# Substitutions in a minibinder against a SOUL heme-binding protein

The binder covered a largely hydrophobic surface on a SOUL heme-binding protein from Opitutae. One side of this site was a helix presenting aromatic side chains, and the other was a loop rich in proline and leucine. The binder was a 67-residue, three-helix minibinder. All structures and effects described here were predicted by a model, and none was checked by experiment.

Target sequence: MRVYLFLIALVSSAMATEQAFPPSPVGNPELKTLPAGLLLRASAVGNYFEESNRLFRPLFSYISSHEIAMTTPVEAKIEGAAMSFWVSEGQRAKITASTAAVEVVEIPQRWVASLGDRGSYSANNFVKTRDRLLAWLGPRKDVEAAGVPYAVYWNGPLTPGFLKRFEVHIPVRSASQRQSP

Starting binder sequence: NKLELGLKLEEYSEILFDAVGKGNKKKAKEALKKYIEVLKEFEKVDDDEEDKKKIREKIKYFESFLQ

Structure prediction before any mutation:
Amino acid sequence: MRVYLFLIALVSSAMATEQAFPPSPVGNPELKTLPAGLLLRASAVGNYFEESNRLFRPLFSYISSHEIAMTTPVEAKIEGAAMSFWVSEGQRAKITASTAAVEVVEIPQRWVASLGDRGSYSANNFVKTRDRLLAWLGPRKDVEAAGVPYAVYWNGPLTPGFLKRFEVHIPVRSASQRQSP
Amino acid sequence: NKLELGLKLEEYSEILFDAVGKGNKKKAKEALKKYIEVLKEFEKVDDDEEDKKKIREKIKYFESFLQ
């Protein structure tokens, strides 16, 4: 019994797509620091949940033509839609220049509030999890929101919804002055 | 069984992107074809008509990558 569980875990780990950072646990909001890194980004005007197929195709074409191994997670900006793929350090040499459709972006270390959840990658699920995270963040005195909430998708667009894991991030900064107007 | 089919979908997705990273275009195309086949089976066992519609749209979308 233990040997099968160990072998299953080992095989899953060996076959799993590389993760740029650890996923947040489901249901427990946290503050976490995201590493600096390299992203491939496709952007469109409008809403991510209406544009995601249009964003995915140029990114897939880019990684196919450059023979880049996929890394998780996928980051999704909701309004002023963008889809970003992480590029692992081992794949950096395969990156050349931005194209008209795909921007190569160096991103600094980031500090975020994060809440993990399960379910389909939908506007409804984003809003539910975002609102829970905002409710957790709002009364805090140590940090404050410093940017627009966005989605982080751990499974590919091809994974069925009941298996999907995501999280919502809200960029934060230290609350050096917390005053009510 | 939706769970078994879902795990197969995830497996073929991983094979697809691994093949992409290795420049194996033939294997990537084969993995995508197998993914689509499993997705069609997933649609058959799904009992929610709105879900089935979304799955059919997804099938058409990914079939367009095969040209």
């Amino acid at each position: 019994m233990r040997v099968y569980l160990f072998l299953i875990a080992l095989v899953s780990s060996a076959m799993a797509t590389e993760q740029a950072f650890p996923p947040s646990p489901v249901g427990n909001p946290e503050l976490k620091t995201l590493p600096a890194g390299l992203l491939l980004r496709a952007s469109a005007v409008g809403n991510y949940f209406e544009e995601s197929n249009r964003l995915f195709r140029p990114l897939f074409s880019y990684i196919s033509s450059h023979e880049i191994a996929m890394t998780t997670p996928v980051e999704a900006k909701i309004e002023g839609a963008a889809m970003s793929f992480w590029v692992s350090e081992g794949q950096r040499a395969k990156i050349t220049a931005s194209t008209a459709a795909v921007e190569v972006v160096e991103i600094p270390q980031r500090w975020v509030a994060s809440l993990g959840d399960r379910g389909s990658y939908s506007a409804n699920n984003f809003v539910k999890t975002r609102d829970r995270l905002l409710a957790w963040l709002g009364p805090r005195k140590d940090v404050e929101a410093a940017g627009v909430p966005y989605a982080v998708y751990w499974n590919g667009p091809l994974t069925p919804g009941f298996l999907k894991r995501f999280e919502v991030h809200i960029p934060v900064r230290s609350a050096s002055q917390r005053q009510s107007p | 069984n939706k769970l078994e089919l879902g795990l197969k979908l995830e497996e073929y997705s991983e094979i697809l992107f691994d093949a992409v990273g290795k420049g194996n275009k033939k294997k990537a195309k084969e993995a995508l074809k197998k993914y689509i086949e499993v997705l069609k089976e997933f649609e058959k066992v799904d009992d929610d008509e709105e879900d089935k519609k979304k799955i059919r749209e997804k099938i058409k979308y990914f079939e367009s990558f095969l040209q």

At the outset, the binder's Leu16, Phe17, Val20, Tyr61 and Phe65 lay against the target helix carrying Phe56 and Phe60. Its Leu9, Ser13, Tyr35 and Phe62 met the target loop around Leu158 and Pro160. Each step modified the best design so far, called the parent, and was compared with it.

## Step 1: F42Y

Phe42, in the binder's second helix, rested against the target's Phe162. The tyrosine variant outperformed the starting design in silico and became the parent. Tyr42 kept the same contact, so the interface offered no clear explanation, although a hydroxyl may suit a partly exposed ring.

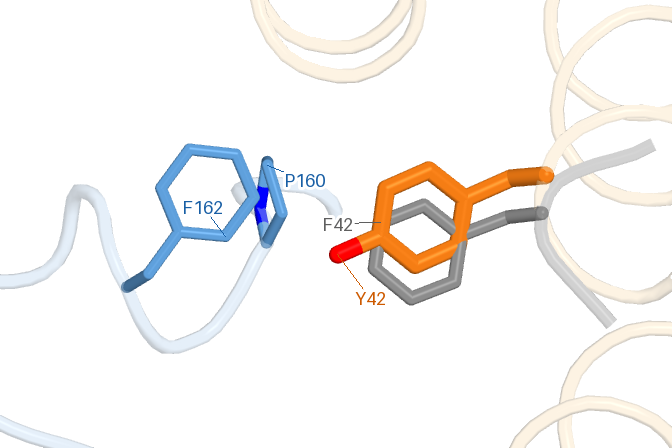
F42Y beside the target's Pro160 and Phe162, with the old side chain in gray, the new one in orange and target residues in blue. These views use one predicted model apiece and draw its polar contacts as dashes; the description keeps to bonds found in a majority of the models.

## Step 2: L16W

Leu16, in the binder's first helix, touched the target's Phe60. Tryptophan here was predicted to diminish binding and was dropped. It reached both Phe60 and Leu158 on the target, but the binder's Phe17 lost Phe60 and its Leu9 lost Pro160. The bulky indole probably displaced well-seated neighbors.

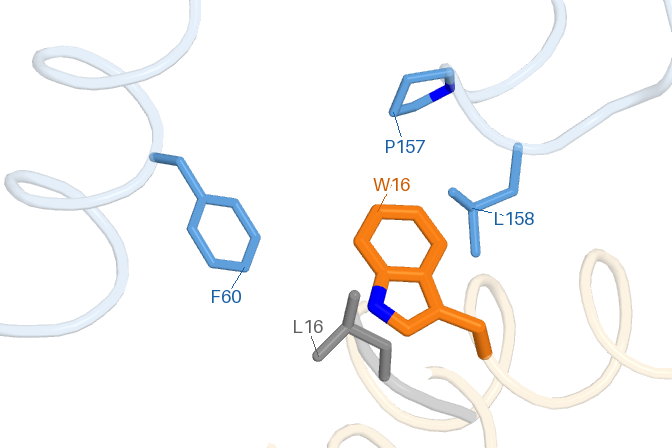
L16W with the target's Phe60, Pro157 and Leu158.

## Step 3: G6A and S13E

In the first helix, Gly6 grazed the target's Pro160, Phe162 and Leu163, while Ser13 lay against its Leu158. Together, the substitutions were predicted to boost binding, and both were carried forward.

Ala6 packed against Pro160 and Phe162. Glu13 contacted the target's Gly156 and Leu158 and formed hydrogen bonds to the Leu158 backbone and to Thr159, while the binder's Glu10 gave up its own bond to Thr159. Alanine favors a helix, and glutamate can reach loop donors beyond the range of serine. Either or both could have supplied the gain.

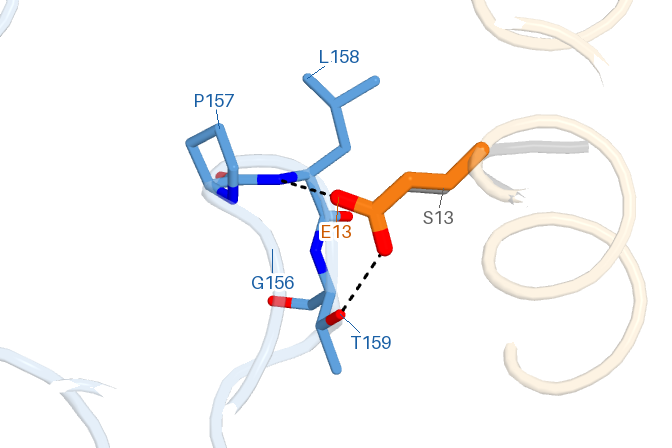
S13E with the target's Gly156, Pro157, Leu158 and Thr159.

## Step 4: E10V

Glu10, in the first helix, now only brushed the target's Thr159 and Leu163. With valine in its place, the design outperformed the parent in silico and replaced it. Val10 made similarly faint contacts, extending to the target's Pro160. Removing a charge that had lost its partner, close to a hydrophobic patch, may have mattered more than packing.

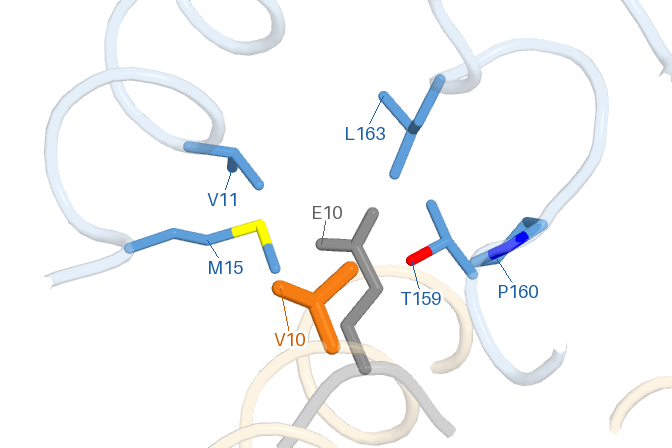
E10V with the target's Val11, Met15, Thr159, Pro160 and Leu163.

## Step 5: L9V

Leu9, in the first helix, packed against the target's Pro160. Shortening it to valine was predicted to diminish binding sharply, so leucine stayed. Val9 scarcely reached the target's Leu158 and Pro160, and the binder's Tyr35 lost its hydrogen bond to the Leu158 backbone. Leucine's length seemed necessary to seat the loop.

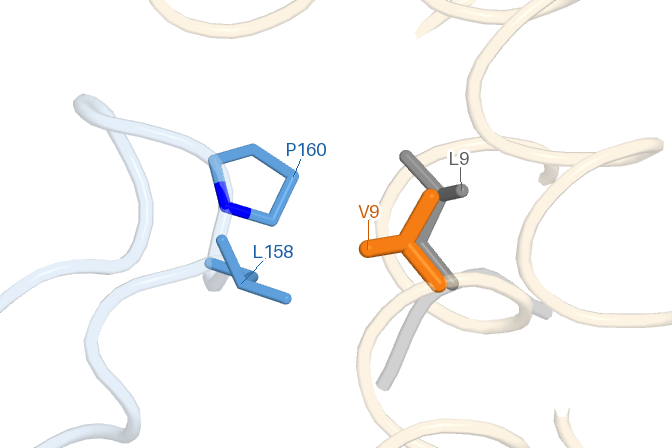
L9V with the target's Leu158 and Pro160.

## Step 6: E14A and K58V

Glu14, in the first helix, touched the target's Met15, and Lys58, in the third, skimmed its Pro157 and Thr159. The pair underperformed badly in silico and was discarded.

Ala14 made no lasting contact. Val58 packed against the target's Leu158, while the binder's Glu13 lost its contacts with Gly156 and Leu158, including the backbone hydrogen bond. New hydrogen bonds elsewhere did not compensate. A disturbed grip on the loop was a plausible cause, but neither substitution was tested alone.

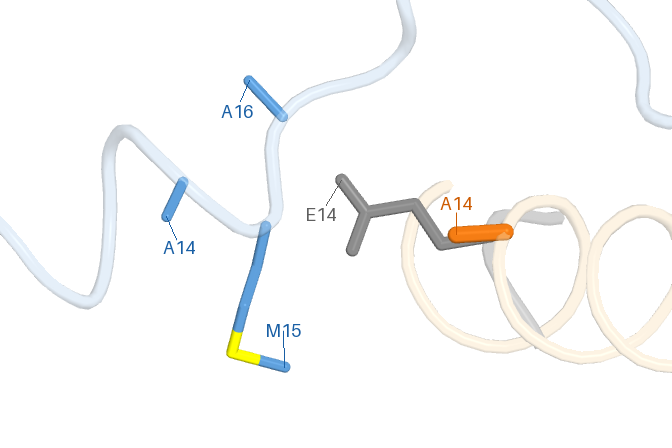
E14A with the target's Ala14, Met15 and Ala16.

## Step 7: K54E and Y61F

The binder's Lys54 had no stable target contact. Tyr61, also in the third helix, lay against the target's Asn53 and Phe56 and hydrogen-bonded to the Asn53 backbone. This variant underperformed in silico, leaving the parent in place.

Glu54 remained out of contact. Phe61 preserved the packing but could not form the hydrogen bond, and the binder's Glu13 lost its bond to the target's Thr159 backbone. The missing hydroxyl was a likely contributor, though the charge reversal could also have played a part.

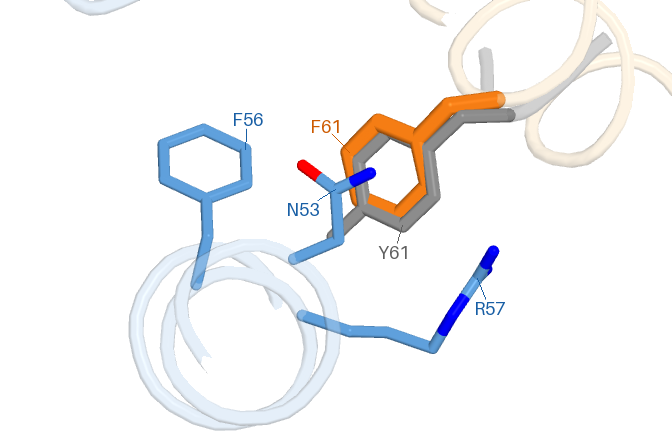
Y61F with the target's Asn53, Phe56 and Arg57.

## Step 8: N1G

Asn1, at the binder's amino terminus, made no persistent contact with the target. Glycine left predicted binding essentially unchanged and was not adopted. It too stayed clear of the target, which probably explained the indifference.

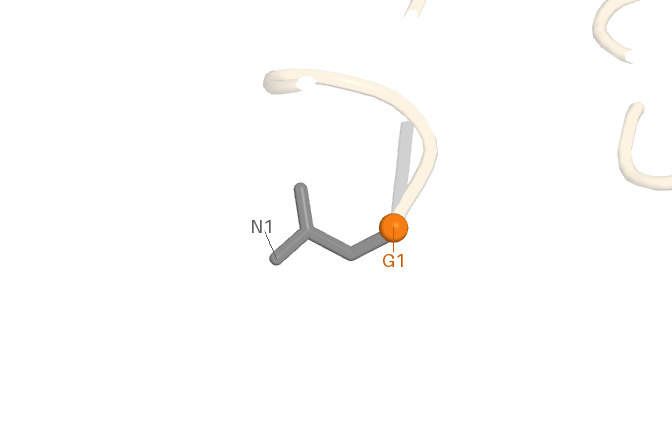
N1G, with no target residue near enough to be drawn.

## Step 9: G21A

Gly21, in the first helix, lightly touched the target's Glu67, Ile68, Ala69 and Lys94. Alanine was predicted to diminish binding severely, and glycine was retained. The added methyl met the target's Ala69, while farther away the binder's Leu3 lost Phe162 and its Glu13 lost the Thr159 backbone bond. The fit was apparently so close that even a methyl nudged the helix out of place.

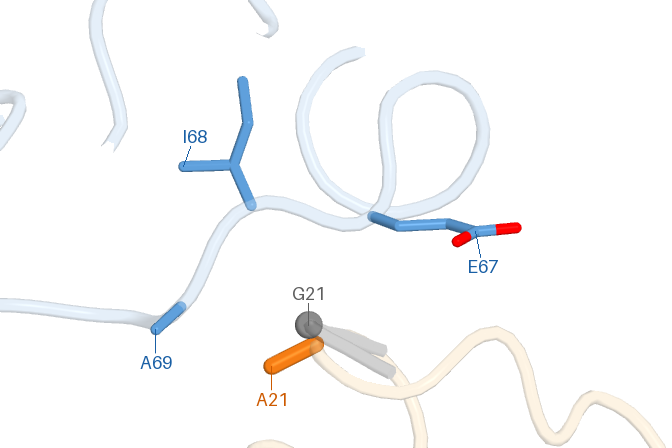
G21A with the target's Glu67, Ile68 and Ala69.

## Step 10: L9V and Y61F

This step combined substitutions at the binder's Leu9, which touched the target's Pro160, and Tyr61, which packed against Asn53 and Phe56 and bonded to the Asn53 backbone. The combination underperformed the parent by a wide margin in silico and was set aside.

The binder shifted, bringing Val9 onto the target's Leu158 and Phe61 onto its Phe56, Arg57 and Phe60. The binder's Glu13 lost its backbone hydrogen bonds to the loop. Both sides of the interface had probably loosened, although L9V alone had already caused a large predicted loss.

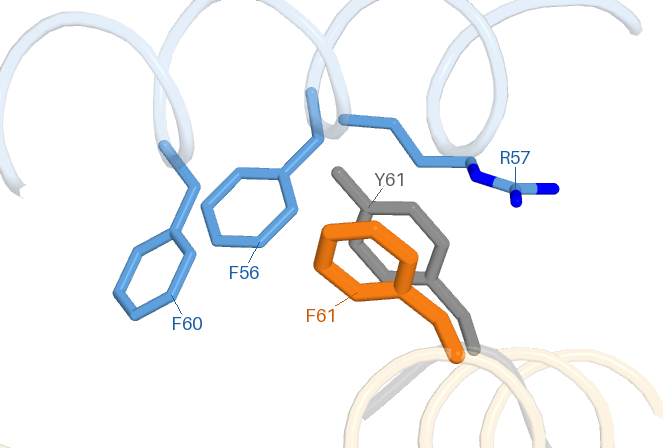
Y61F with the target's Phe56, Arg57 and Phe60, showing the old binder laid onto the new pose.

## Step 11: F17N and F65Y

Phe17, in the first helix, nestled among the target's Phe56, Phe60, Ile63 and Met70. Phe65, in the third, covered its Phe56, Arg57 and Phe60. Changing both was predicted to diminish binding drastically, and neither change was kept.

The model could not place this binder reliably, so no new contacts could be assigned. A small polar amide would be expected to fit the hydrophobic patch poorly, but its effect could not be separated from that of the hydroxyl at position 65.

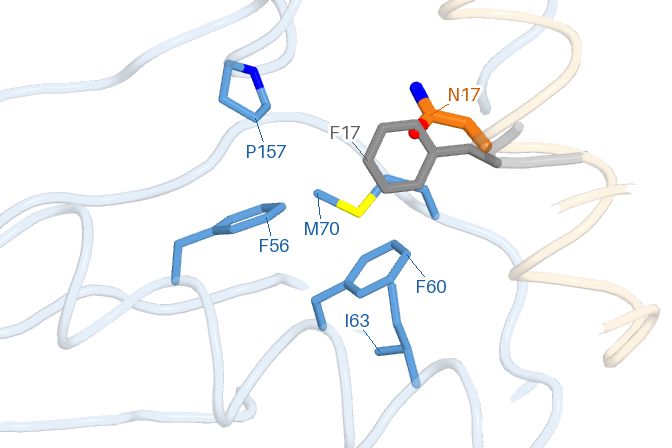
F17N with the target's Phe56, Phe60, Ile63, Met70 and Pro157, showing the variant laid onto the parent's pose.

## Step 12: Y61Q and F65V

The binder's Tyr61 and Phe65 sat a helical turn apart, together spanning the target's Asn53, Phe56, Arg57 and Phe60. The double substitution greatly underperformed in silico and was abandoned. Its position on the target was again uncertain. Losing both rings probably left the third helix too little surface to hold the target's aromatic patch.

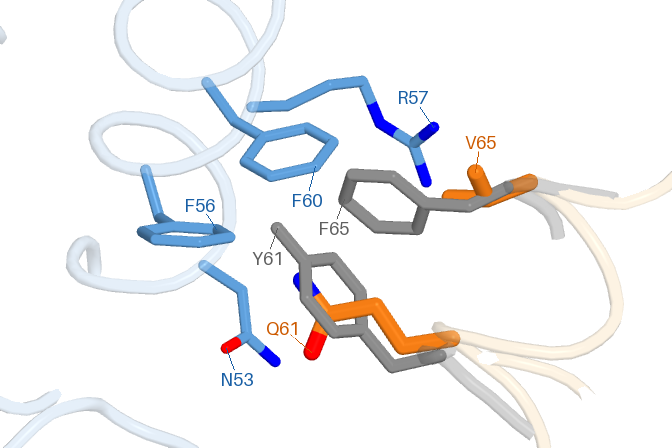
Y61Q and F65V with the target's Asn53, Phe56, Arg57 and Phe60, showing the variant laid onto the parent's pose.

## Step 13: E63Q

Glu63, in the binder's third helix, had no regular partner on the target. The glutamine variant matched the parent closely in silico and did not replace it. Gln63 also made no contact, suggesting that this charge mattered little. The binder's Leu3 slipped off the target's Phe162 without evident cost.

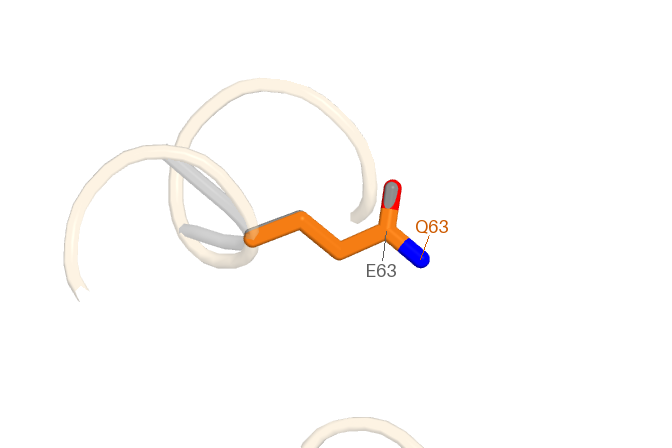
E63Q, with no target residue within drawing range.

## Step 14: F65D

Here the binder's Phe65, which packed against the target's Phe56, Arg57 and Phe60, was changed alone. Aspartate was predicted to diminish binding steeply and was rejected.

Asp65 found no steady partner, even with the target's Arg57 available. The pose moved, and the binder's Ala6, Leu9 and Glu13 lost contacts around the target loop as others formed. A short, charged side chain apparently could not replace a ring against this hydrophobic surface.

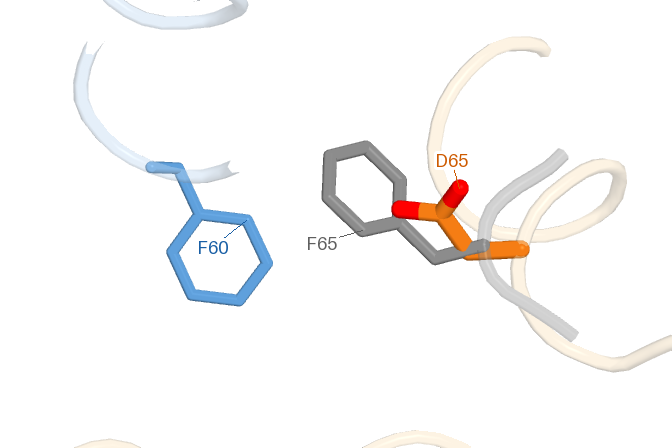
F65D with the target's Phe60, showing the old binder laid onto the new pose.

## Step 15: S64T

Ser64, in the binder's third helix, hydrogen-bonded to the target's Arg57. Threonine made little difference to predicted binding, so serine remained. Thr64 kept the bond, and its extra methyl seemed neither to help nor to interfere.

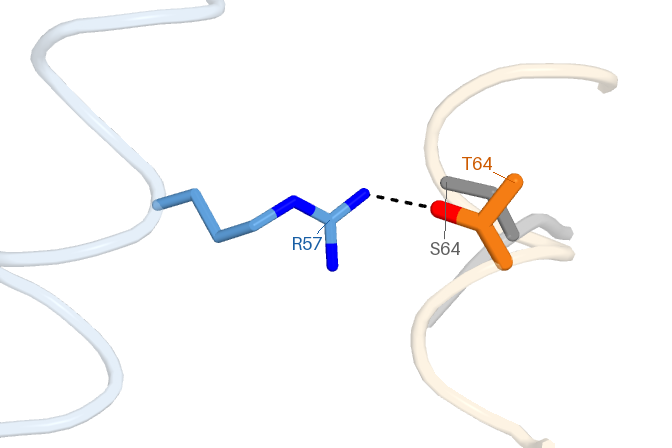
S64T with the target's Arg57.

## Step 16: Y61L

The binder's Tyr61, with its contacts to the target's Asn53 and Phe56, was now replaced by leucine alone. The variant underperformed in silico and was not carried forward. Leu61 packed against the target's Asn53, Phe56 and Arg57 but lacked the backbone hydrogen bond, and the binder's Glu14 lost Met15. As with phenylalanine, hydrophobic contact seemed to supply only part of what tyrosine offered.

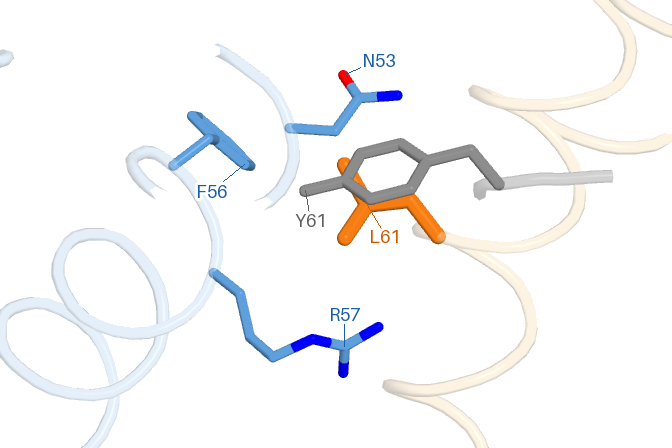
Y61L with the target's Asn53, Phe56 and Arg57.

## Step 17: Y61H

Histidine was next tried in place of the binder's Tyr61, against the same target residues, Asn53 and Phe56. It was predicted to diminish binding markedly, and tyrosine stayed. His61 touched only Asn53, losing both the hydrogen bond and the Phe56 packing. That double loss could explain why it fared worse than leucine.

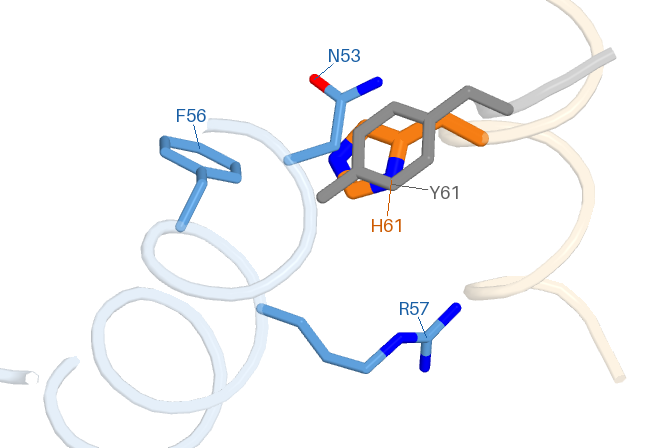
Y61H with the target's Asn53, Phe56 and Arg57.

## The resulting design

The best design was the parent established in step 4, carrying G6A, E10V, S13E and F42Y. It far outperformed the starting binder in silico, and its interface was predicted with confidence.

Final binder sequence: NKLELALKLVEYEEILFDAVGKGNKKKAKEALKKYIEVLKEYEKVDDDEEDKKKIREKIKYFESFLQ

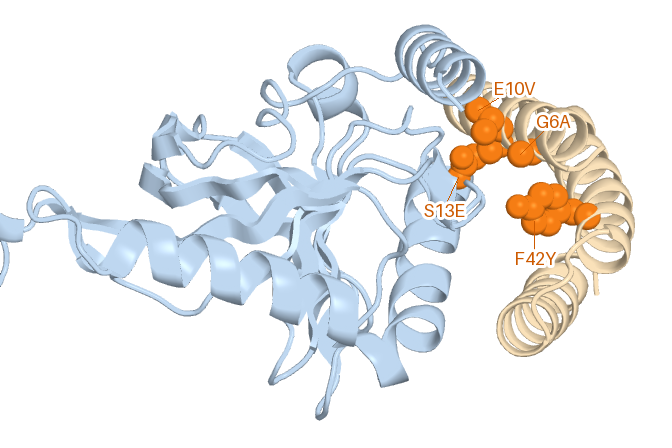
The whole final complex, with the target in pale blue, the binder in pale orange and side chains that differ from the start as orange spheres.

## What the target wanted from a binder

Against the target's Phe56 and Phe60, the predictions favored a hydrophobic face built from the binder's Phe17, Val20 and Phe65, though Val20 was never varied and Phe17 changed only in a pair. Tyrosine was preferred at binder position 61, where it both covered Phe56 and bonded to the Asn53 backbone. Serine or threonine at position 64 served the target's Arg57 about equally well.

Along the target's Gly156 to Leu163 stretch, the predictions favored the binder's Leu9 for reach, uncharged Val10, and Ala6 together with hydrogen-bonding Glu13. The binder's Tyr35 supplied another backbone bond, and tyrosine was preferred at position 42.

The predictions argued against adding bulk at binder positions 16 and 21, shortening Leu9, and putting a small or charged residue in place of Phe65. New contacts did not pay off when they came at the expense of the existing hold on the target's loop.